# Reading a Binder Interface One Substitution at a Time

The target is a CENP-V/GFA domain-containing protein from bacteria, and the binder is a small helical protein of 68 residues.

Target sequence: MGKLIKGGCLCKKIRYKACAEPKWISICHCRMCQKAYGNTSATFVAFDAGQLEFTSGLPKYFQSSEIAKRGFCSECGSPIVFSYQSVDAVFIGTLDDPENWQPNGVHLGIESQIPWDIIHDDLPQHRTEDDPDFIAAGSK

Starting binder sequence: NYKPLFRALEGYDAHELIMDIIYFINNDDEETAAKRTDKVLKKDGISKSVRKEVVSVVRRIMREMAAQ

The two are predicted to dock like this:
Amino acid sequence: MGKLIKGGCLCKKIRYKACAEPKWISICHCRMCQKAYGNTSATFVAFDAGQLEFTSGLPKYFQSSEIAKRGFCSECGSPIVFSYQSVDAVFIGTLDDPENWQPNGVHLGIESQIPWDIIHDDLPQHRTEDDPDFIAAGSK
Amino acid sequence: NYKPLFRALEGYDAHELIMDIIYFINNDDEETAAKRTDKVLKKDGISKSVRKEVVSVVRRIMREMAAQ
């Protein structure tokens, strides 16, 4: 039985849930994530398509590439979800209880890691060109 | 092997462009992928010489994939 995962935006107009174990929880250091979220990196909690359900409101989406879109709350600006191929990934900071969901995947995009933003864990570190999921474009 | 694509765009904030280009390589015929590659690079302000290099890399990758 998977844990129930819930979250939402700052203003609470958007709420979501998932009743599945995350596919992966990884940290992206690439320039796209740095700019999209105004931060040094972004930590994502990923689900297969169909496992994430919005229970209140819906994000507005920015189509950031041919295959990827980034959902956010149009009322308060909170970044909520990054979606590509058959994956929906929520930003860990929007979870109700982020302390329960420790990253277990990889650091990717490390070619763009900001030098003073030190990685203190032992997770694998990938340049984007070496990340199998990026290269395969999420192909299964 | 997509590493030549990453090398051709070294020094650009180009991951979104590279993601698009890999998608074109996997979903389009060679001529369409080449045209879409040039278009997204041009929109981002990439110089003609770099765009020609990247398109050449795209065609080489696609021909290598087709030979397998």

No experiment stands behind these pages: the structures are computed models, and every change in binding is a prediction, not a measurement.

The target site mixes three kinds of surface. Helices supply the basic residues R31 and K35, the acidic residues E111, E129 and D130, and the greasy pair F134 and I135. Strands supply R70, F82 and Y84. Loops add S64, S65, E66 and I67, along with the stretch around A137 to S139. The binder meets this surface mostly with helix 2, helped by helix 1, the loop between them, and a little of helix 3.

Each step below starts from the baseline, meaning the best design so far. Try to answer each question before reading on.

## Y to K at position 2, F to Q at position 6, E to R at position 10

Positions 2 and 6 sit on the binder's helix 1, and position 10 is in the loop that follows. What happens when two aromatic residues become polar or charged and an acid becomes a base?

Prediction: the triple variant is expected to be a much weaker binder, so the baseline stays as it was. In the starting design, Y2 rests on the target's I135, while F6 covers T128, E129, F134 and I135. E10 has no steady contact. With the three substitutions together, the model no longer settles on a way to dock. Losing greasy surface opposite F134 and I135 is a likely reason, though the three changes cannot be separated.

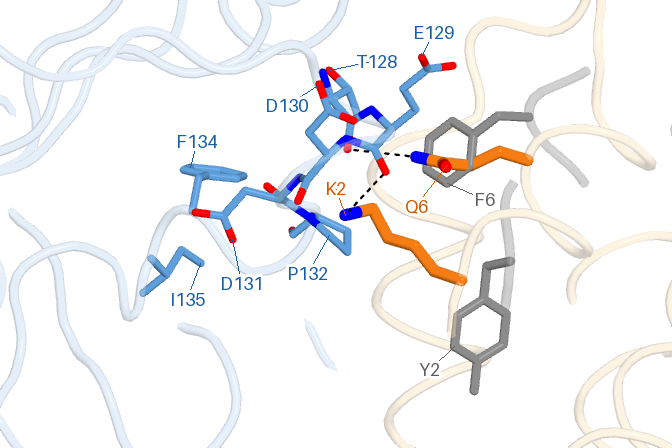
Y to K at position 2 and F to Q at position 6, near the target's F134 and I135; the old side chains are gray, the new ones orange and the target's residues blue. Dashes in these pictures mark polar contacts in a single prediction; the text goes by what most predictions agree on, which may be fewer bonds.

## D to W at position 13

Position 13 lies in the loop just before the binder's helix 2. Can a large aromatic residue stand in for a small acid here?

Prediction: the change makes little difference; W13 is expected to bind about as well as D13, and the baseline is kept. D13 forms salt bridges with the target's R31 and K35. W13 gives these up but lies against both residues, while I18 of the binder loses its contact with F134. Perhaps the broad ring's contact with the two basic side chains makes up for the lost charge pairing.

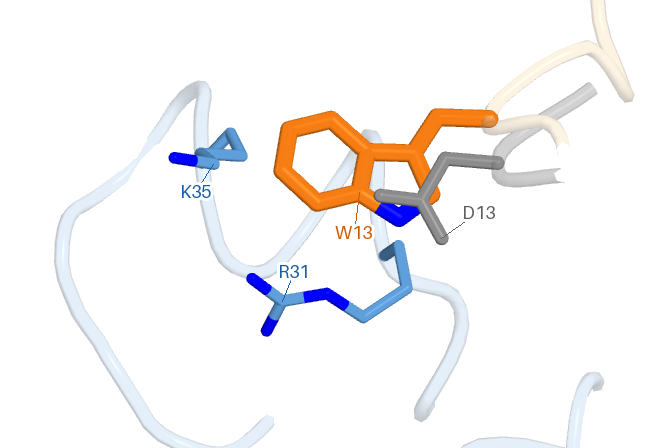
D to W at position 13, beside the target's R31 and K35.

## Y to M at position 2, Y to H at position 23

One substitution is on helix 1, the other on helix 2. Do two tyrosines matter more than a methionine and a histidine?

Prediction: no real change is expected, and the baseline stands. M2 touches I135 only lightly, where Y2 packed against it. H23 keeps the contact of Y23 with I67, its side chain gains a hydrogen bond to the backbone of K140, and its own backbone bonds with that of G138. N26 also gains a hydrogen bond to S139, while D13 loses its salt bridge with R31. These gains and losses may roughly cancel.

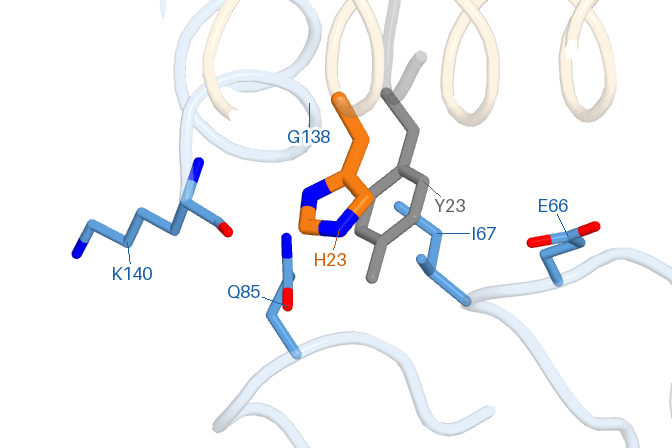
Y to H at position 23, near the target's I67, G138 and K140.

## E to D at position 16

Position 16 is on the binder's helix 2, facing the target. The acid stays an acid but becomes shorter. Does that matter?

Prediction: D16 is expected to be a stronger binder, and it joins the baseline. E16 only packs against M32, S64 and S65. D16 touches M32, S64, A68 and F82, hydrogen-bonds to S64 and forms a salt bridge with R70, while its backbone bonds to S65. There is a price elsewhere, since D13 loses its contacts with R31 and H15 its hydrogen bond to E111. The likely reason for the gain is that the shorter acid pairs with the positive charge of R70.

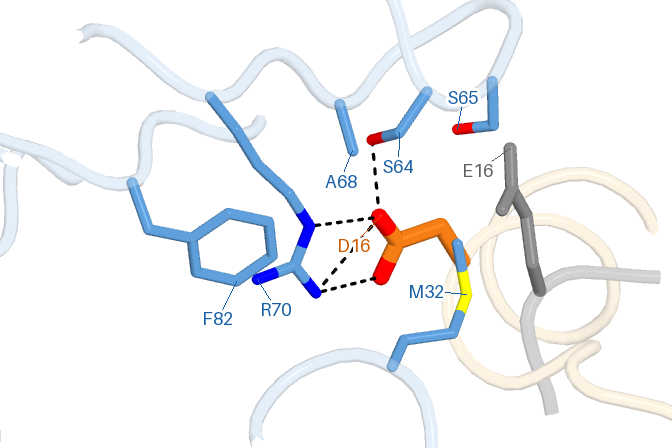
E to D at position 16, near the target's S64, S65 and R70.

## D to E at position 13, A to V at position 14, F to L at position 24

The first two substitutions are in the loop before helix 2, the third near that helix's far end. Would a longer acid and two reshaped greasy residues help?

Prediction: the trio is expected to be a weaker binder, so the baseline does not move. E13 actually gains, forming salt bridges with both R31 and K35 where D13 now reaches only K35. V14, like A14, touches M32 only slightly. L24 loses the contact F24 made with E66. That loss may contribute, but the three changes arrive together and none can be blamed alone.

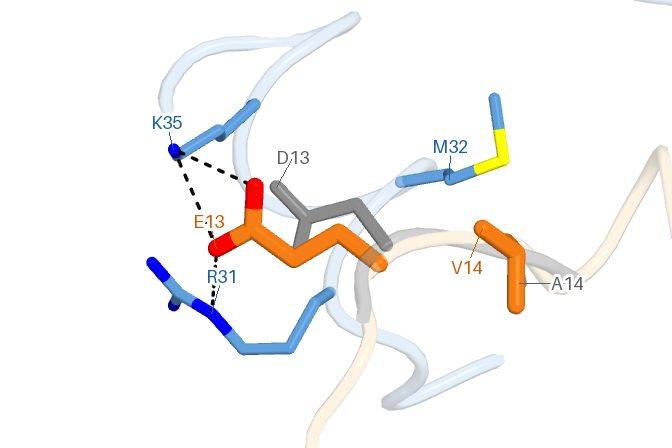
D to E at position 13 and A to V at position 14, near the target's R31, M32 and K35.

## A to I at position 14, I to S at position 22

Position 14 is in the loop, and position 22 is on helix 2. One side chain grows greasier while the other turns small and polar. How does the pair fare?

Prediction: this pair is expected to be a much weaker binder, and the baseline is unchanged. Beforehand, A14 brushes M32 and I22 packs against G138. Afterwards the model finds no dependable docked arrangement. Swapping greasy I22 for polar serine plausibly hurts, but the larger residue at position 14 could also be at fault.

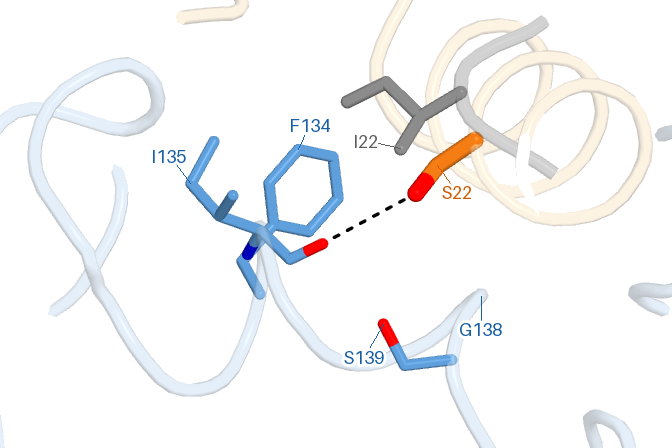
I to S at position 22, near the target's F134, I135 and G138.

## D to N at position 28

Position 28 is in the loop after the binder's helix 2. The substitution removes a negative charge and barely alters the size. Does the target notice?

Prediction: N28 is expected to be a stronger binder, and it enters the baseline beside D16. Yet neither D28 nor N28 has a steady contact with the target. The contacts do not explain this result, and it is best left as an open question.

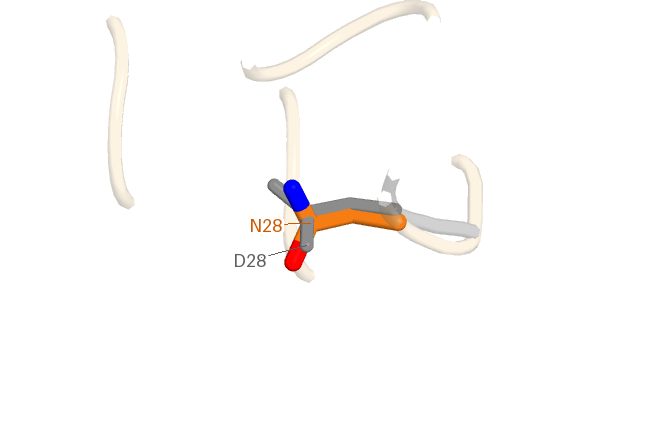
D to N at position 28, with no target residue close enough to be drawn.

## A to V at position 14, D to T at position 16, D to T at position 20

Two acids on helix 2 become threonine, which is polar but uncharged, while the loop alanine grows into valine. Is being polar enough?

Prediction: the variant is expected to be a much weaker binder, and the baseline keeps A14, D16 and D20. T16 packs only on S65, without the hydrogen bond to S64 or the salt bridge with R70 that D16 makes. D20 had hydrogen-bonded to S65 and to the backbone of E66 and I67; T20 merely grazes S65 and E66. V14 loses even the slight touch on M32. Losing the acids' charge and hydrogen bonds is the likeliest cause, though the shares of the three changes are unknown.

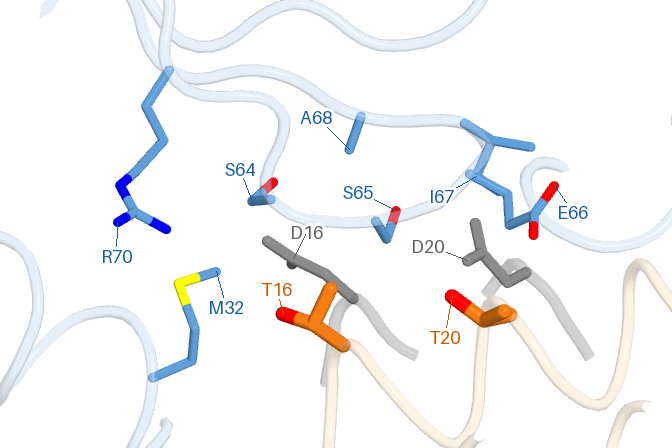
D to T at positions 16 and 20, near the target's S64, S65, E66 and R70.

## H to E at position 15, L to H at position 17, N to L at position 26

All three positions are on helix 2. An acid, a histidine and a leucine come in together. What do they do as a group?

Prediction: the group is expected to be a stronger binder, and all three join the baseline. E15 keeps the contacts of H15 with C30, M32 and F134, gives up T128, and adds side-chain hydrogen bonds to the backbone of R31 and M32, despite sitting near the like-charged E111. H17 packs on M32 where L17 packed on S65. L26 holds the same contact with S139 as N26. The backbones of M19 and D20 also gain hydrogen bonds to Y84. The new hydrogen bonds may account for the gain, but no single substitution earns the credit.

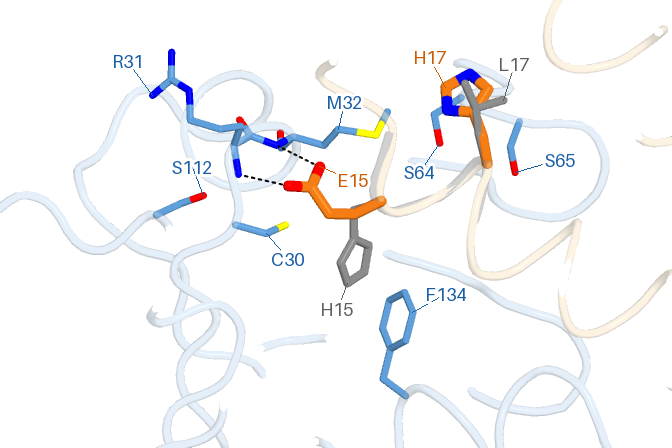
H to E at position 15 and L to H at position 17, near the target's R31, M32 and S65.

## F to L at position 6, D to A at position 20, L to Y at position 26

Here a helix 1 aromatic becomes a smaller greasy residue, a helix 2 acid is trimmed to alanine, and L26 becomes aromatic. Can the interface absorb all three?

Prediction: the variant is expected to be a much weaker binder, so F6, D20 and L26 remain. F6 had covered T128, E129, F134 and I135, and D20 had bonded to S65, Y84 and the backbone of E66 and I67. With the substitutions, no reliable docking emerges. Alanine cannot make the side-chain hydrogen bonds of D20, a plausible cause that remains tangled with the other two changes.

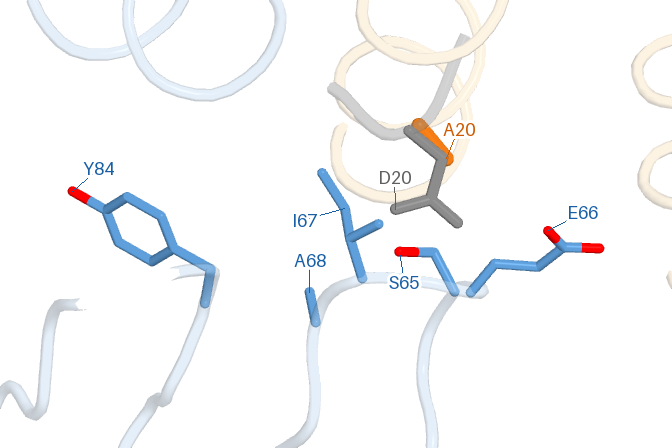
D to A at position 20, near the target's S65, E66, I67 and Y84.

## D to E at position 20

This single substitution on helix 2 keeps the charge and lengthens the side chain. Is an acid of either size acceptable?

Prediction: E20 is expected to be a much weaker binder, and D20 stays. E20 still hydrogen-bonds to the backbone of E66, but it loses the bonds to S65, Y84 and the backbone of I67. Around it, D13 regains R31, yet the backbone of M19 loses its hydrogen bond to Y84. Charge alone is evidently not enough in the model; the extra length probably suits this spot poorly.

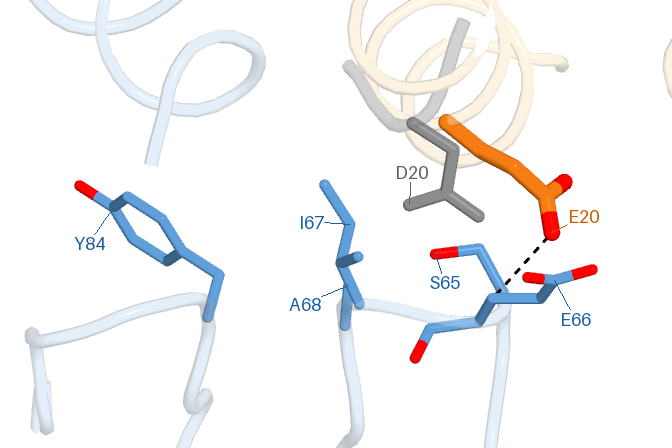
D to E at position 20, near the target's S65, E66, I67 and Y84.

## V to P at position 40, R to E at position 60

Position 40 is on helix 3 and position 60 on helix 4, both away from the main contact helix. What can changes out here do?

Prediction: the pair is expected to be a stronger binder, and both substitutions are carried forward. V40 had packed on S65 and E66, whereas P40 just grazes E66. Position 60 has no steady contact before or after. D16 regains its packing on S64, but H17 loses M32. The contacts do not account for the improvement, and the two changes cannot be told apart.

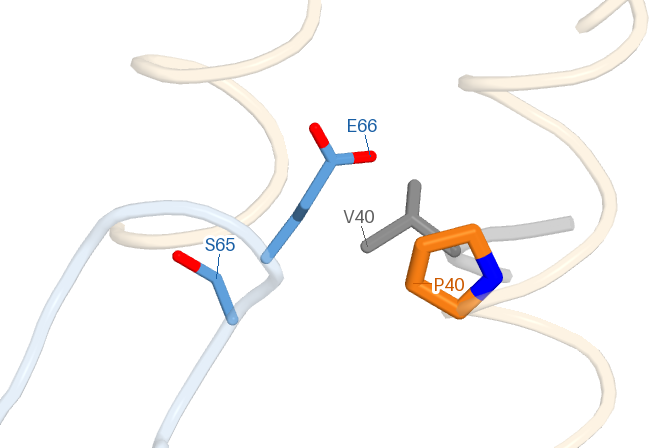
V to P at position 40, near the target's S65 and E66.

## M to L at position 19, D to Y at position 44

One greasy residue replaces another on helix 2, and an acid on helix 3 becomes aromatic. Is more contact better?

Prediction: the pair is expected to be a weaker binder, and the baseline holds. L19 retains everything M19 has, namely packing on Y84, F134 and A137 and a backbone hydrogen bond to Y84, and it adds G138. Y44 packs on M32, where D44 only skimmed S64. Meanwhile D13 loses its packing on K35 and E15 loses M32. Those losses may matter, but the contact changes are mixed and give no clear explanation.

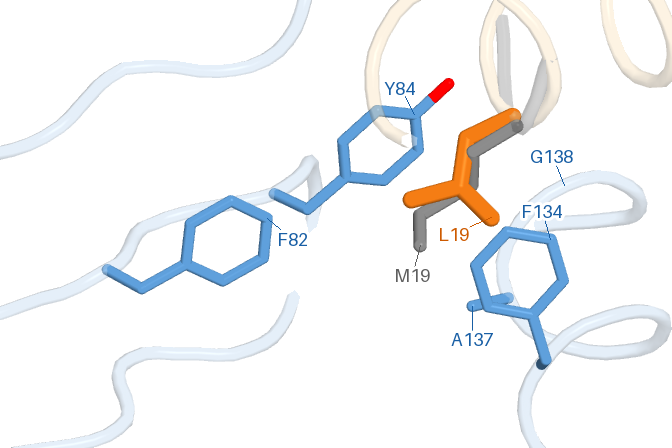
M to L at position 19, near the target's Y84, F134 and A137.

## M to P at position 19, D to Y at position 20

These neighbors sit in the middle of helix 2. What follows when one becomes proline and the other a bulky aromatic?

Prediction: the pair is expected to be a much weaker binder, leaving M19 and D20 in place. The packing of M19 on Y84, F134 and A137 and the hydrogen bonds of D20 belong to a docked arrangement that the model no longer finds with confidence. Proline tends to disrupt the middle of a helix, which offers one likely reason, but tyrosine changes size and charge at the same time.

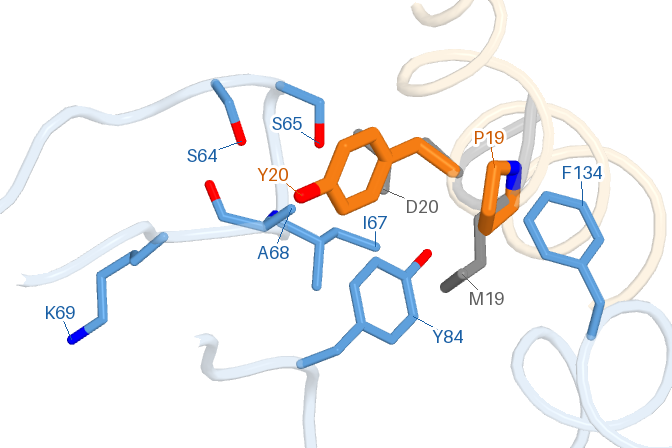
M to P at position 19 and D to Y at position 20, laid onto the earlier design's pose, near the target's I67, Y84 and F134.

## Y to F at position 2, L to Q at position 26

Position 2 returns, this time losing only a hydroxyl group, while L26 on helix 2 becomes polar. Which way does the balance tip?

Prediction: this pair is expected to be a stronger binder, and both substitutions enter the baseline. F2 keeps the packing of Y2 on I135. Q26 lightly touches I135, A136, A137 and S139, where L26 skimmed G138 and S139. I22 gains packing on A137, and D16 loses F82. The slightly wider contact may help, although the pair does not show which change matters.

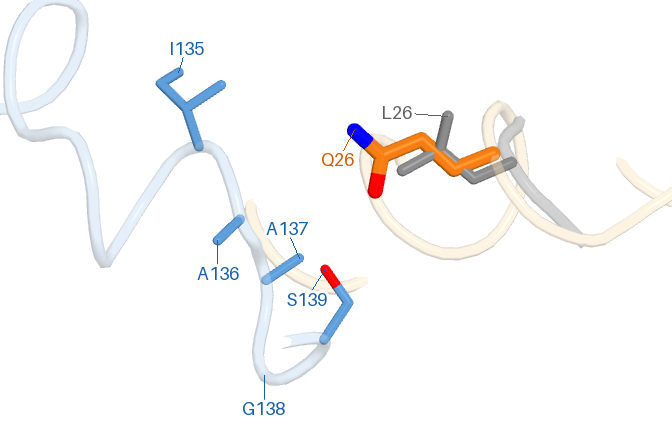
L to Q at position 26, near the target's I135, A136, A137 and S139.

## D to Y at position 20

Tyrosine returns at position 20, now with M19 left in place. Does it fare differently alone?

Prediction: Y20 is expected to be a much weaker binder, and D20 stays once more. The side chain of D20 hydrogen-bonds to S65, Y84 and the backbone of E66 and I67; with Y20, the model loses its confident docking. A large, uncharged ring is probably a poor replacement for a small acid. Since this change suffices to spoil the prediction, the earlier pairing with P19 says little about proline itself.

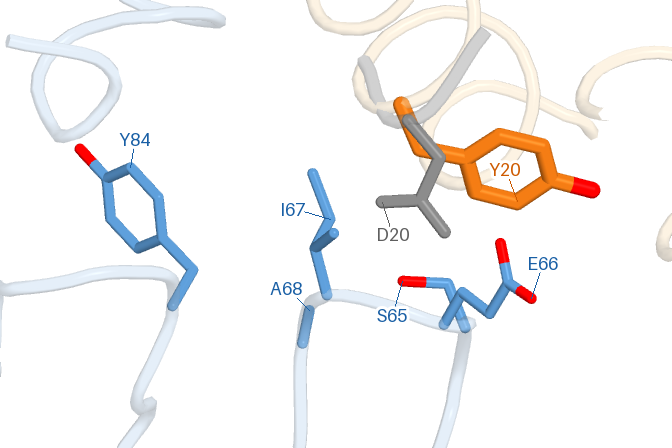
D to Y at position 20, near the target's S65, E66, I67 and Y84.

## D to G at position 20

Glycine strips away the side chain altogether. Is an empty space better tolerated here?

Prediction: G20 is expected to be a much weaker binder, and the baseline is retained. All that remains at position 20 is a faint touch on I67. D16 regains F82 and a backbone hydrogen bond to S65, but E15 loses M32, H17 loses S65, and the backbone of M19 loses its bond to Y84. The simplest inference is that the hydrogen bonds of the missing acid are not made up elsewhere.

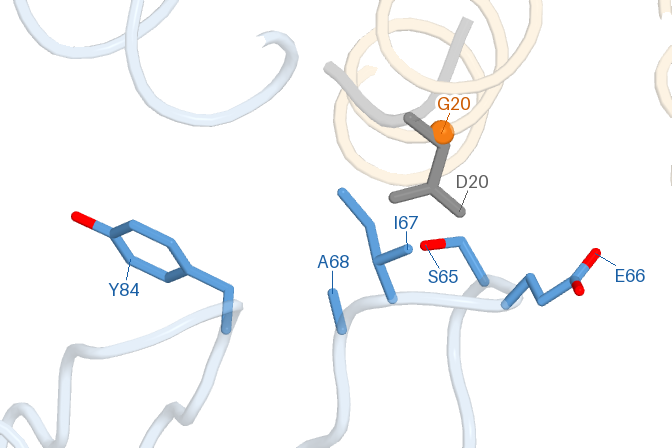
D to G at position 20, near the target's S65, E66, I67 and Y84.

## The design that remains

The best design overall carries F2, E15, D16, H17, Q26, N28, P40 and E60. It is expected to be a much stronger binder than the starting design, and its modelled interface is confident.

Final binder sequence: NFKPLFRALEGYDAEDHIMDIIYFIQNNDEETAAKRTDKPLKKDGISKSVRKEVVSVVREIMREMAAQ

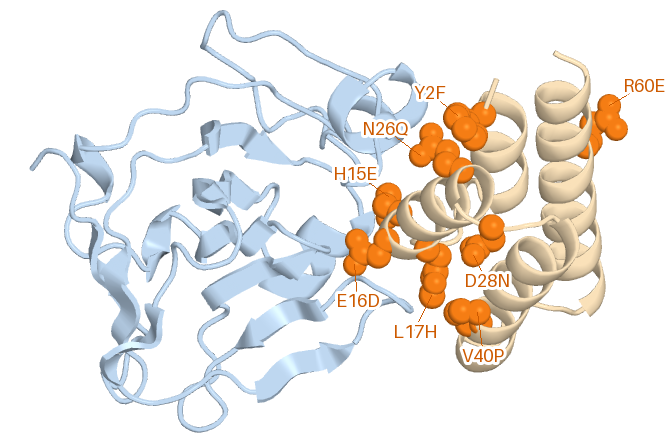
The whole final complex, with the target in pale blue, the binder in pale orange and the side chains that differ from the start as orange spheres.

## What this target wants from a binder

The predictions favor a short acid at position 20 above all. Single changes to E, Y and G are each expected to weaken binding greatly, and variants including T or A fare just as badly. Aspartate's combination of charge and small size seems to suit the region formed by S65, E66, I67 and Y84.

Position 16 also favors aspartate, which pairs with R70 and S64 and is predicted to beat glutamate in a direct comparison. At position 15, glutamate looks useful for its bonds to the backbone of R31 and M32, though it arrived with other changes. An acid at position 13 can pair with R31 and K35, but tryptophan is predicted to do about as well, so charge there is not essential.

The greasy patch of F134 and I135 calls for greasy partners. Aromatic F6 and F2, together with M19 and I22, cover it in the final model. Variants with Q or L at position 6, K at position 2 or S at position 22 all did poorly, but always alongside other changes, so these lessons are tentative.

What to avoid, then, is replacing D20 with anything tried so far, removing the acid at position 16, or putting polar residues against the greasy patch. More contact is not a reliable guide by itself, and the gains involving N28, P40 and E60 remain unexplained by what touches the target.